# Pairing a minibinder with the strand edge of a CVNH domain

An exposed β-strand offers backbone hydrogen bonds, but water already satisfies them. A binder must replace that water while fitting the surrounding side chains, which at this site mix charged groups with aromatic and aliphatic surfaces. The target is a CVNH domain-containing protein from Phyllobacteriaceae, and the binder is a 63-residue minibinder.

Target sequence: MPAAAARFHAARLAGTLAVTTALFWLQAPAALAQDSLDGFRTPSGNIQCAFFDDTSVRCNIADKATPLPPRPKDCELDWGSDFGLDGTSRRGELLCVGDTIRGHYLVLPYGESFRRGSITCRSERTGVTCTNERGAGFALSRKEQRLF

Starting binder sequence: EMREFRYIRVKLRNGRTAIFLSERRLSYRVEGDTLYVYMGDRRYEFDLRDVRSYRYMLVYLNR

Predicted starting complex, target first:
């Protein structure tokens, strides 16, 4: 039966398939828990960006001069320094956020880009611009924060 | 050091997004038409009729 079963049981042996399936399960959970926060910081560290799931980014800017829009009534968390975008966004947005994403990130040198899924962020001396494939996004600098 | 955080993103139909992030005490439940989010000792409430989507996941930050 075992060896003679020839079916993909050799399989039962089909253990090969089962093992492969098990590997997929182990791989799949790890891949689905994938995004540990990937992210980057500018060389100065003023702007740090973290990516969540496969298509969303949150950036924090510490030093900025532009006055903030008023906190909305439906925001009971922190407001003013965190900006977000995902692949379905039609415009970048100022986020209502708890806790911080700031931490230890790889430096994204000026002139370079960082991409995850449908979002691309570019680091420049003046700041960071993140866009999705719809053309929506945000541009952050000390002098100005633009949503588009 | 990579630290594990709990993460809840609530997208509202008015275009606003609320993000809850906490290393420890963060959970949610839905009861009736209300989404409850518990972060620390606080409870936050969203009328599901105002919610476009919400998502819970574990994320890792290098702290």

All structures and binding outcomes here are predicted, and none is measured.

In the starting model, binder strand 2 pairs with the target backbone at Cys96 and Gly98, while strands 1 and 6 cover target Phe52. Each variant is made from, and compared with, the parent sequence, meaning the best design so far. Substitutions are always in the binder.

## The paired strand and its flanks

Q: How does the design fare with tyrosine 7 to phenylalanine and leucine 61 to alanine?

A: It ranks far worse. In the parent, binder Tyr7 on strand 1 rests against target Phe52, and binder Leu61 on strand 6 against target Leu37. The variant cannot be placed reliably. Phenylalanine keeps the ring whereas alanine removes most of a hydrophobic side chain, so lost packing at position 61 is a plausible cause.

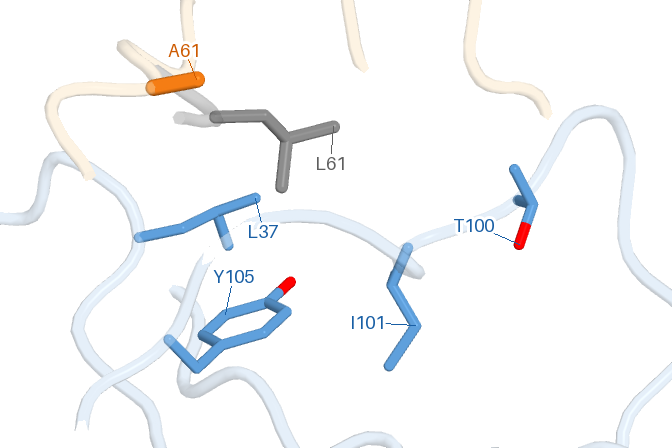
Leucine 61 to alanine, overlaid on the parent's pose, with the old side chain gray, the new one orange, and target Leu37, Thr100, Ile101 and Tyr105 blue. Each close-up shows one of several predicted models, with close polar atoms joined by dashes; the description keeps to bonds found in a majority of the models.

Q: What follows from methionine 2 to serine with arginine 16 to tyrosine?

A: The variant is inferior by the score. Binder Met2 has no steady target contact, but Arg16 on strand 2 lies against target Pro72 and forms a salt bridge with target Asp74. Tyrosine cannot supply that charge, which may be why no dependable binding arrangement emerges.

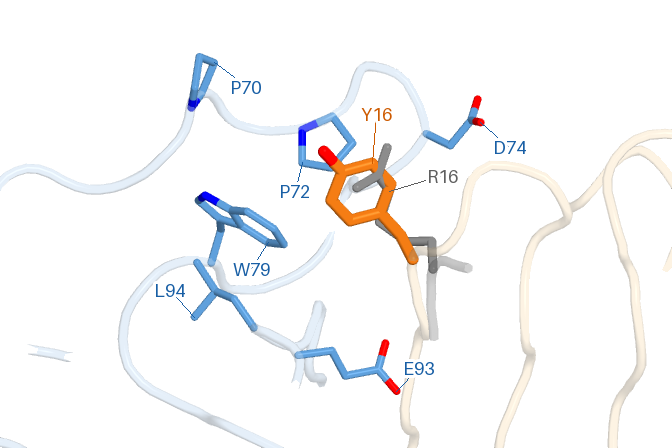
Arginine 16 to tyrosine, near target Pro72, Asp74, Trp79 and Glu93.

Q: What if arginine 16 to tyrosine comes with asparagine 62 to tyrosine?

A: This pair is computed to be unfavorable. Binder Asn62 on strand 6 touches target His104 and shares a backbone hydrogen bond with it. The new contacts are uncertain, but both variants carrying Tyr16 rank worse, consistent with a useful salt bridge from binder Arg16.

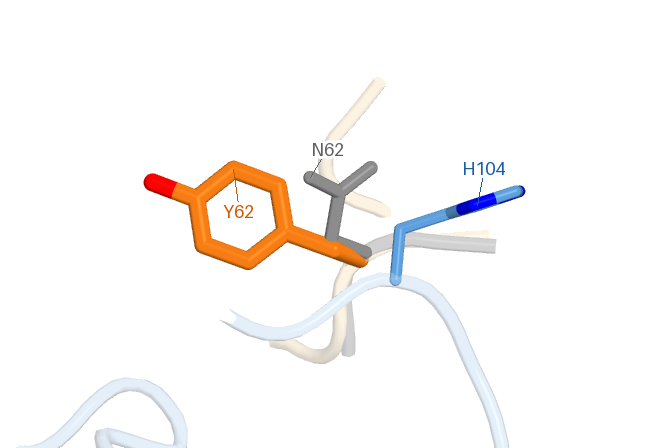
Asparagine 62 to tyrosine, overlaid on the parent's pose beside target His104.

Q: How do arginine 9 to histidine and asparagine 62 to threonine compare with the parent sequence?

A: A weaker binder is expected. Binder Arg9 on strand 1 makes a salt bridge to target Asp53 and a hydrogen bond to target Ser56. Histidine is shorter and mostly neutral, so it may keep neither, while threonine puts a branch beside target His104. The modelled complex is too uncertain to separate these effects.

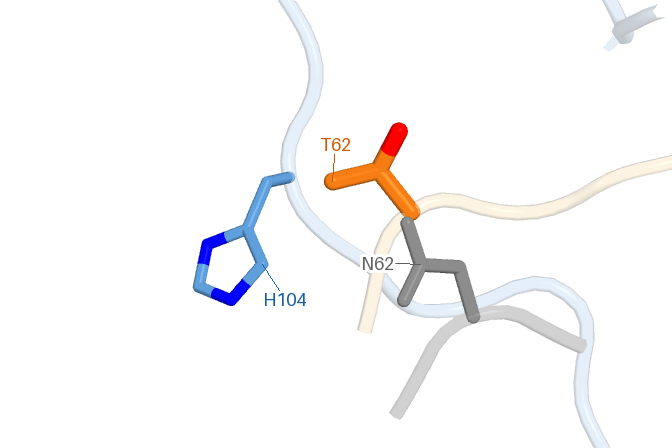
Asparagine 62 to threonine, beside target His104.

Q: And arginine 9 to histidine with leucine 61 to lysine?

A: The variant ranks worse, and its position on the target is unresolved. The same polar contacts of binder Arg9 are at risk, and a charged side chain replaces the leucine that meets target Leu37. Either could account for the decline.

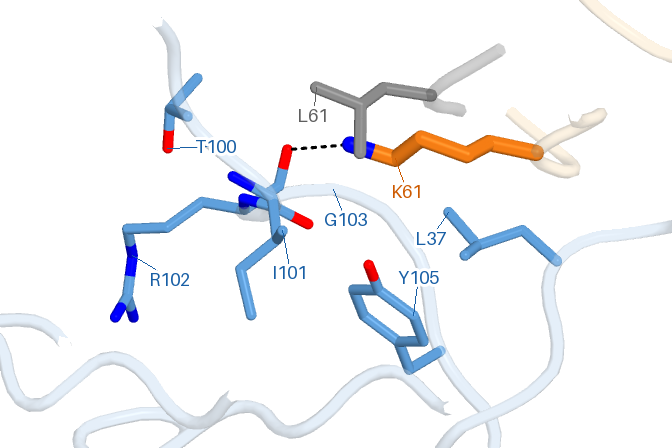
Leucine 61 to lysine, among target Leu37, Thr100, Ile101 and Tyr105.

Q: What is the effect of leucine 21 to threonine with tyrosine 60 to valine?

A: The result is far inferior by the score. Binder Leu21 on strand 2 leans on target Asp99, while binder Tyr60 on strand 6 only grazes target Leu37. Both replacements are smaller and generally suit strands. No reliable complex is predicted, and these modest contacts do not explain so large a loss.

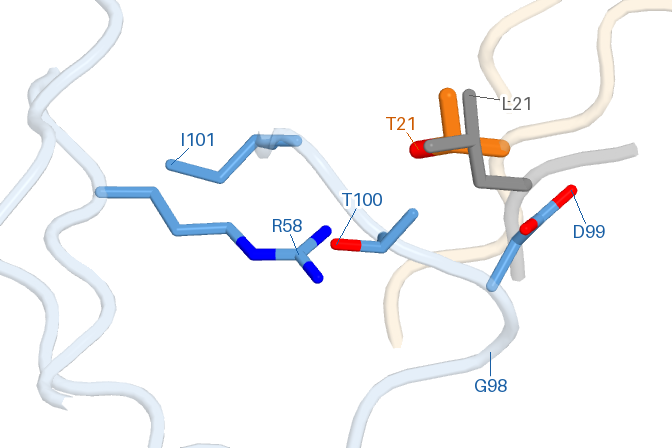
Leucine 21 to threonine, near target Arg58, Gly98, Asp99 and Ile101.

## The binder's C-terminus and the nonpolar patches

Q: How does a variant with asparagine 62 to histidine and arginine 63 to histidine rank?

A: It ranks worse. The binder's terminal Arg63 forms a salt bridge with target Asp99 and hydrogen bonds to the backbone of target Thr100 and Arg102. Histidine probably lacks the reach and charge to do the same. However, the variant's contacts are unsettled, and the substitution beside target His104 may also matter.

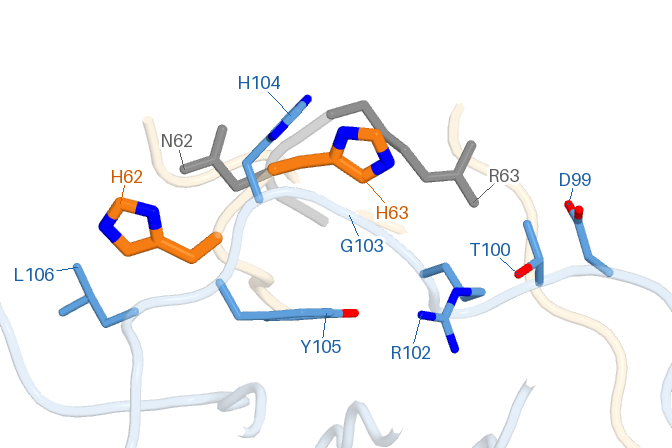
Asparagine 62 and arginine 63 each changed to histidine, near target Asp99, Thr100, Arg102 and His104.

Q: What comes of phenylalanine 20 to lysine with arginine 63 to lysine?

A: The pair is computed to be strongly unfavorable, with no trustworthy placement. Binder Phe20 on strand 2 sits against target Leu77, a nonpolar partner ill suited to lysine. At binder position 63, lysine preserves the charge but loses the guanidinium group, which can donate hydrogen bonds in several directions. Both losses may contribute.

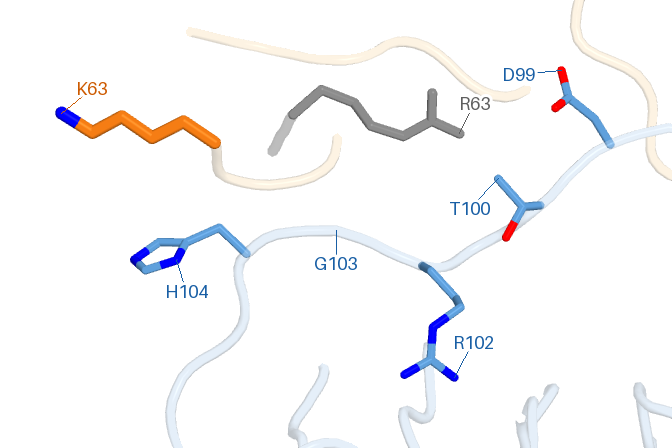
Arginine 63 to lysine, near target Asp99, Thr100 and Arg102.

Q: How does the binder respond to leucine 12 to tyrosine and phenylalanine 20 to tyrosine?

A: It is expected to be a weaker binder. Binder Leu12 on strand 1 only brushes target Asp74, and a ring there might crowd its neighbors. Binder Tyr20 could bring a hydroxyl into the nonpolar contact with target Leu77. Without a well-defined complex, both explanations remain tentative.

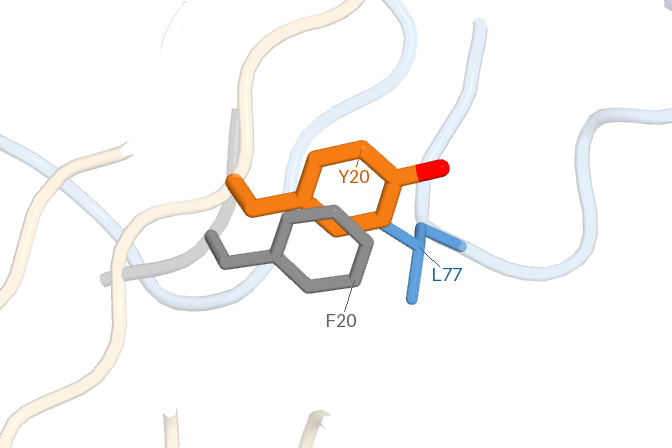
Phenylalanine 20 to tyrosine, beside target Leu77.

Q: What about lysine 11 to tyrosine with methionine 57 to arginine?

A: This variant ranks far worse. Binder Lys11 on strand 1 pairs with the charge of target Asp86, and binder Met57 on strand 6 lies across target Phe52 and Asp53. The new side chains cannot be located with confidence. Any attraction between arginine and target Asp53 apparently fails to offset losing a salt bridge and a nonpolar side chain.

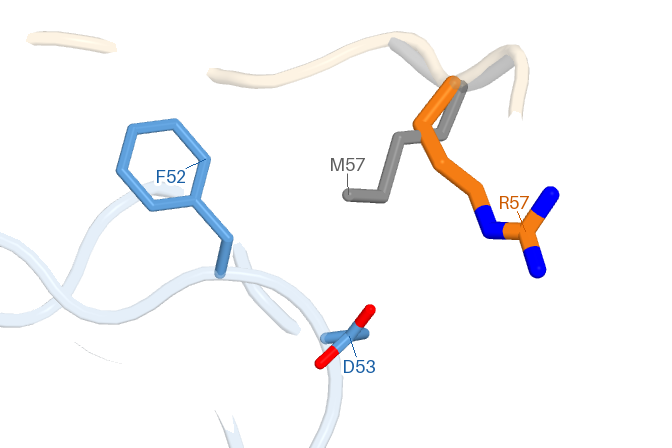
Methionine 57 to arginine, overlaid on the parent's pose near target Phe52 and Asp53.

Q: Where do phenylalanine 20 to leucine and arginine 63 to proline leave the design?

A: It is inferior by the score, and its binding geometry is unclear. Leucine stays hydrophobic but offers target Leu77 less surface. Proline can reproduce neither the salt bridge to target Asp99 nor arginine's side-chain hydrogen bonds, so the terminus probably loses its anchor.

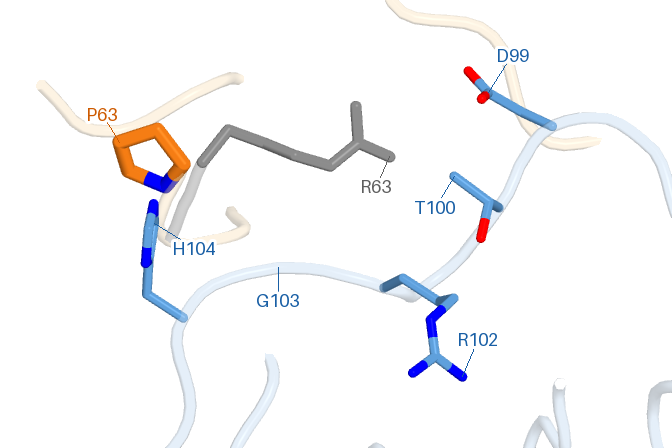
Arginine 63 to proline, overlaid on the parent's pose near target Asp99, Thr100 and Arg102.

Q: What results from methionine 2 to arginine with methionine 39 to phenylalanine?

A: The variant ranks better and becomes the parent sequence. Binder Arg2 on strand 1 reaches target Leu37, where Met2 has no lasting contact. On binder strand 4, Met39 only skims target Leu77 and Gly98, whereas Phe39 settles against both. A broad, rigid ring may fill this space better, though either substitution could carry the gain.

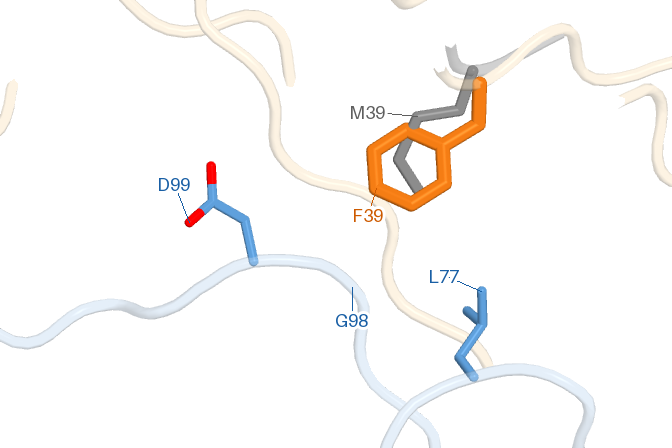
Methionine 39 to phenylalanine, near target Leu77, Gly98 and Asp99.

Q: With binder Arg2 and Phe39 carried forward, what do asparagine 62 to valine and arginine 63 to histidine do?

A: A much weaker binder is expected. In this parent, binder Asn62 also hydrogen-bonds to the backbone of target Gln34, Asp35 and His104, which a valine side chain cannot do. Histidine again endangers the salt bridge to target Asp99. These losses may explain why no convincing complex is found.

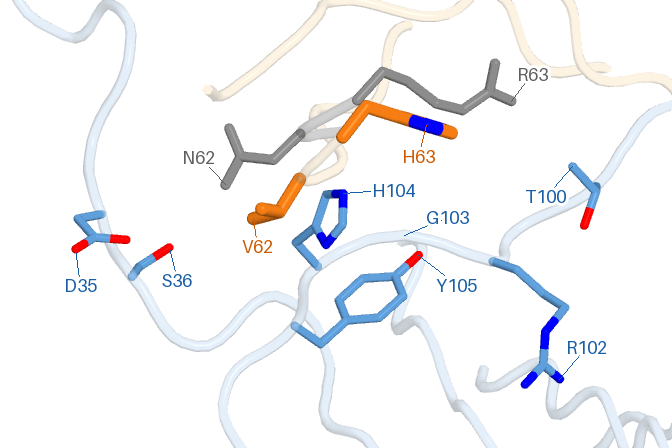
Asparagine 62 to valine and arginine 63 to histidine, near target Asp35, Thr100, Arg102 and His104.

Q: How does phenylalanine 20 to threonine fare alongside methionine 57 to arginine?

A: The combination is computed to be highly unfavorable. It removes the binder ring that meets target Leu77 and puts a charge where binder Met57 meets target Phe52. Its own contacts are indeterminate, but reduced nonpolar packing is a reasonable inference.

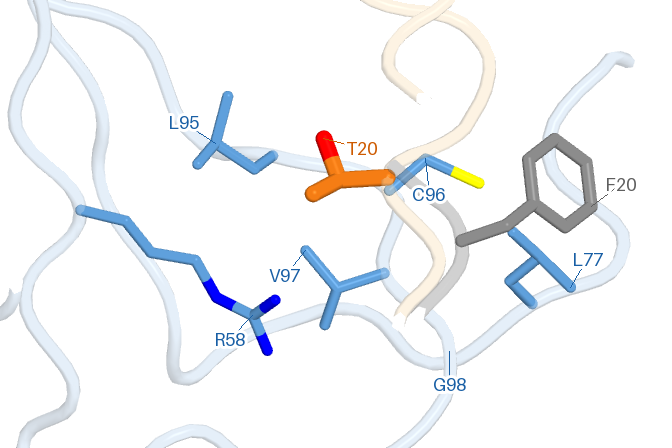
Phenylalanine 20 to threonine, overlaid on the parent's pose near target Leu77, Cys96, Val97 and Gly98.

## The face of the target's sheet

Q: What happens with tyrosine 7 to phenylalanine and isoleucine 19 to glutamate?

A: The variant is far superior by the score, and both substitutions join the parent sequence. Binder Ile19 on strand 2 rests on target Leu95. Glu19 instead forms a salt bridge with target Arg58, keeping the backbone hydrogen bonds to target Cys96 and Gly98. Binder Phe7 meets target Phe52 as tyrosine does. Elsewhere, binder Arg2 gains contact with target Asp38, and binder Asn62 shifts its packing from target His104 to Tyr105.

The new charge pair is the likeliest explanation, although it is not tested alone. Because Phe7 is tolerated here, its earlier poor showing more probably reflects the accompanying Ala61.

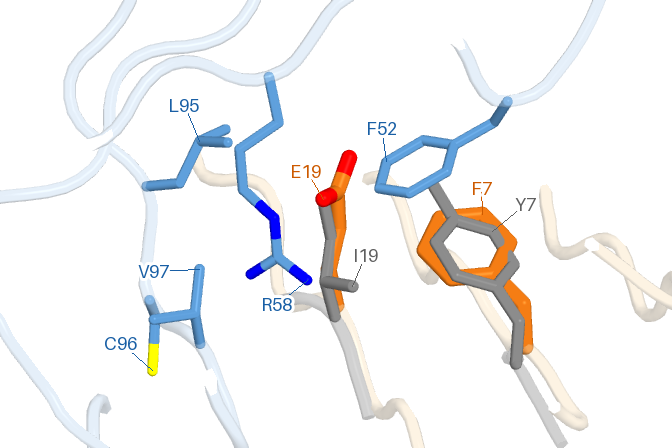
Isoleucine 19 to glutamate and tyrosine 7 to phenylalanine, near target Phe52, Arg58 and Leu95.

Q: From that parent, what follows from glutamate 19 to valine and asparagine 62 to alanine?

A: The variant ranks far worse. Binder Val19 keeps the strand pairing but loses the salt bridge to target Arg58. Binder Ala62 retains the backbone bond to target His104 and the contact with target Tyr105. Binder Arg2 moves from target Asp38 to Gln34, binder Leu21 trades a backbone bond with target Gly98 for contact with target Phe52, and binder Leu61 leaves target Ile101. This pattern supports a role for the glutamate's charge without excluding a cost from alanine.

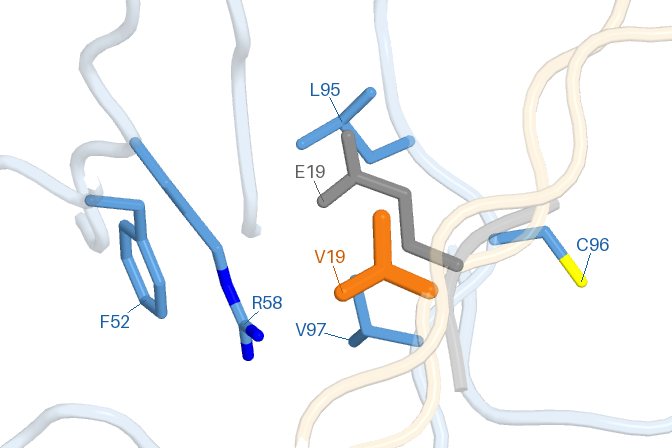
Glutamate 19 to valine, near target Phe52, Arg58 and Leu95.

## The interface as a whole

The best design carries methionine 2 to arginine, tyrosine 7 to phenylalanine, isoleucine 19 to glutamate and methionine 39 to phenylalanine. It ranks far better than the start, and its interface is confidently predicted.

Final binder sequence: ERREFRFIRVKLRNGRTAEFLSERRLSYRVEGDTLYVYFGDRRYEFDLRDVRSYRYMLVYLNR

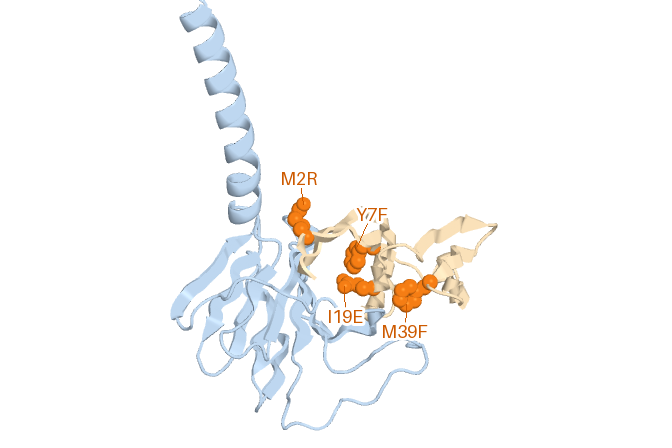
The whole complex, with the target pale blue, the binder pale orange, and side chains that differ from the start as orange spheres.

The predictions favor a binder whose positions 17, 19 and 21 pair with the backbone of target Cys96 and Gly98, with complementary charges around that strand. Binder Glu19 faces target Arg58, while binder Arg2, Lys11, Arg16, Arg55 and Arg63 meet target Asp38, Asp86, Asp74, Asp53 and Asp99, respectively.

They also favor nonpolar cover: binder Phe20, Phe39 and Tyr44 around target Leu77, binder Phe7 and Val59 on target Phe52, and binder Leu61 on target Ile101. At the binder's terminus, Asn62 and Arg63 suit the target loop's exposed backbone.

The predictions disfavor variants that neutralize the salt bridges, shrink or add polarity to binder positions 20 and 61, put arginine at 57, or replace either of the last two residues. Since every substitution comes paired with another, these preferences are firmer for the combinations than for any single position.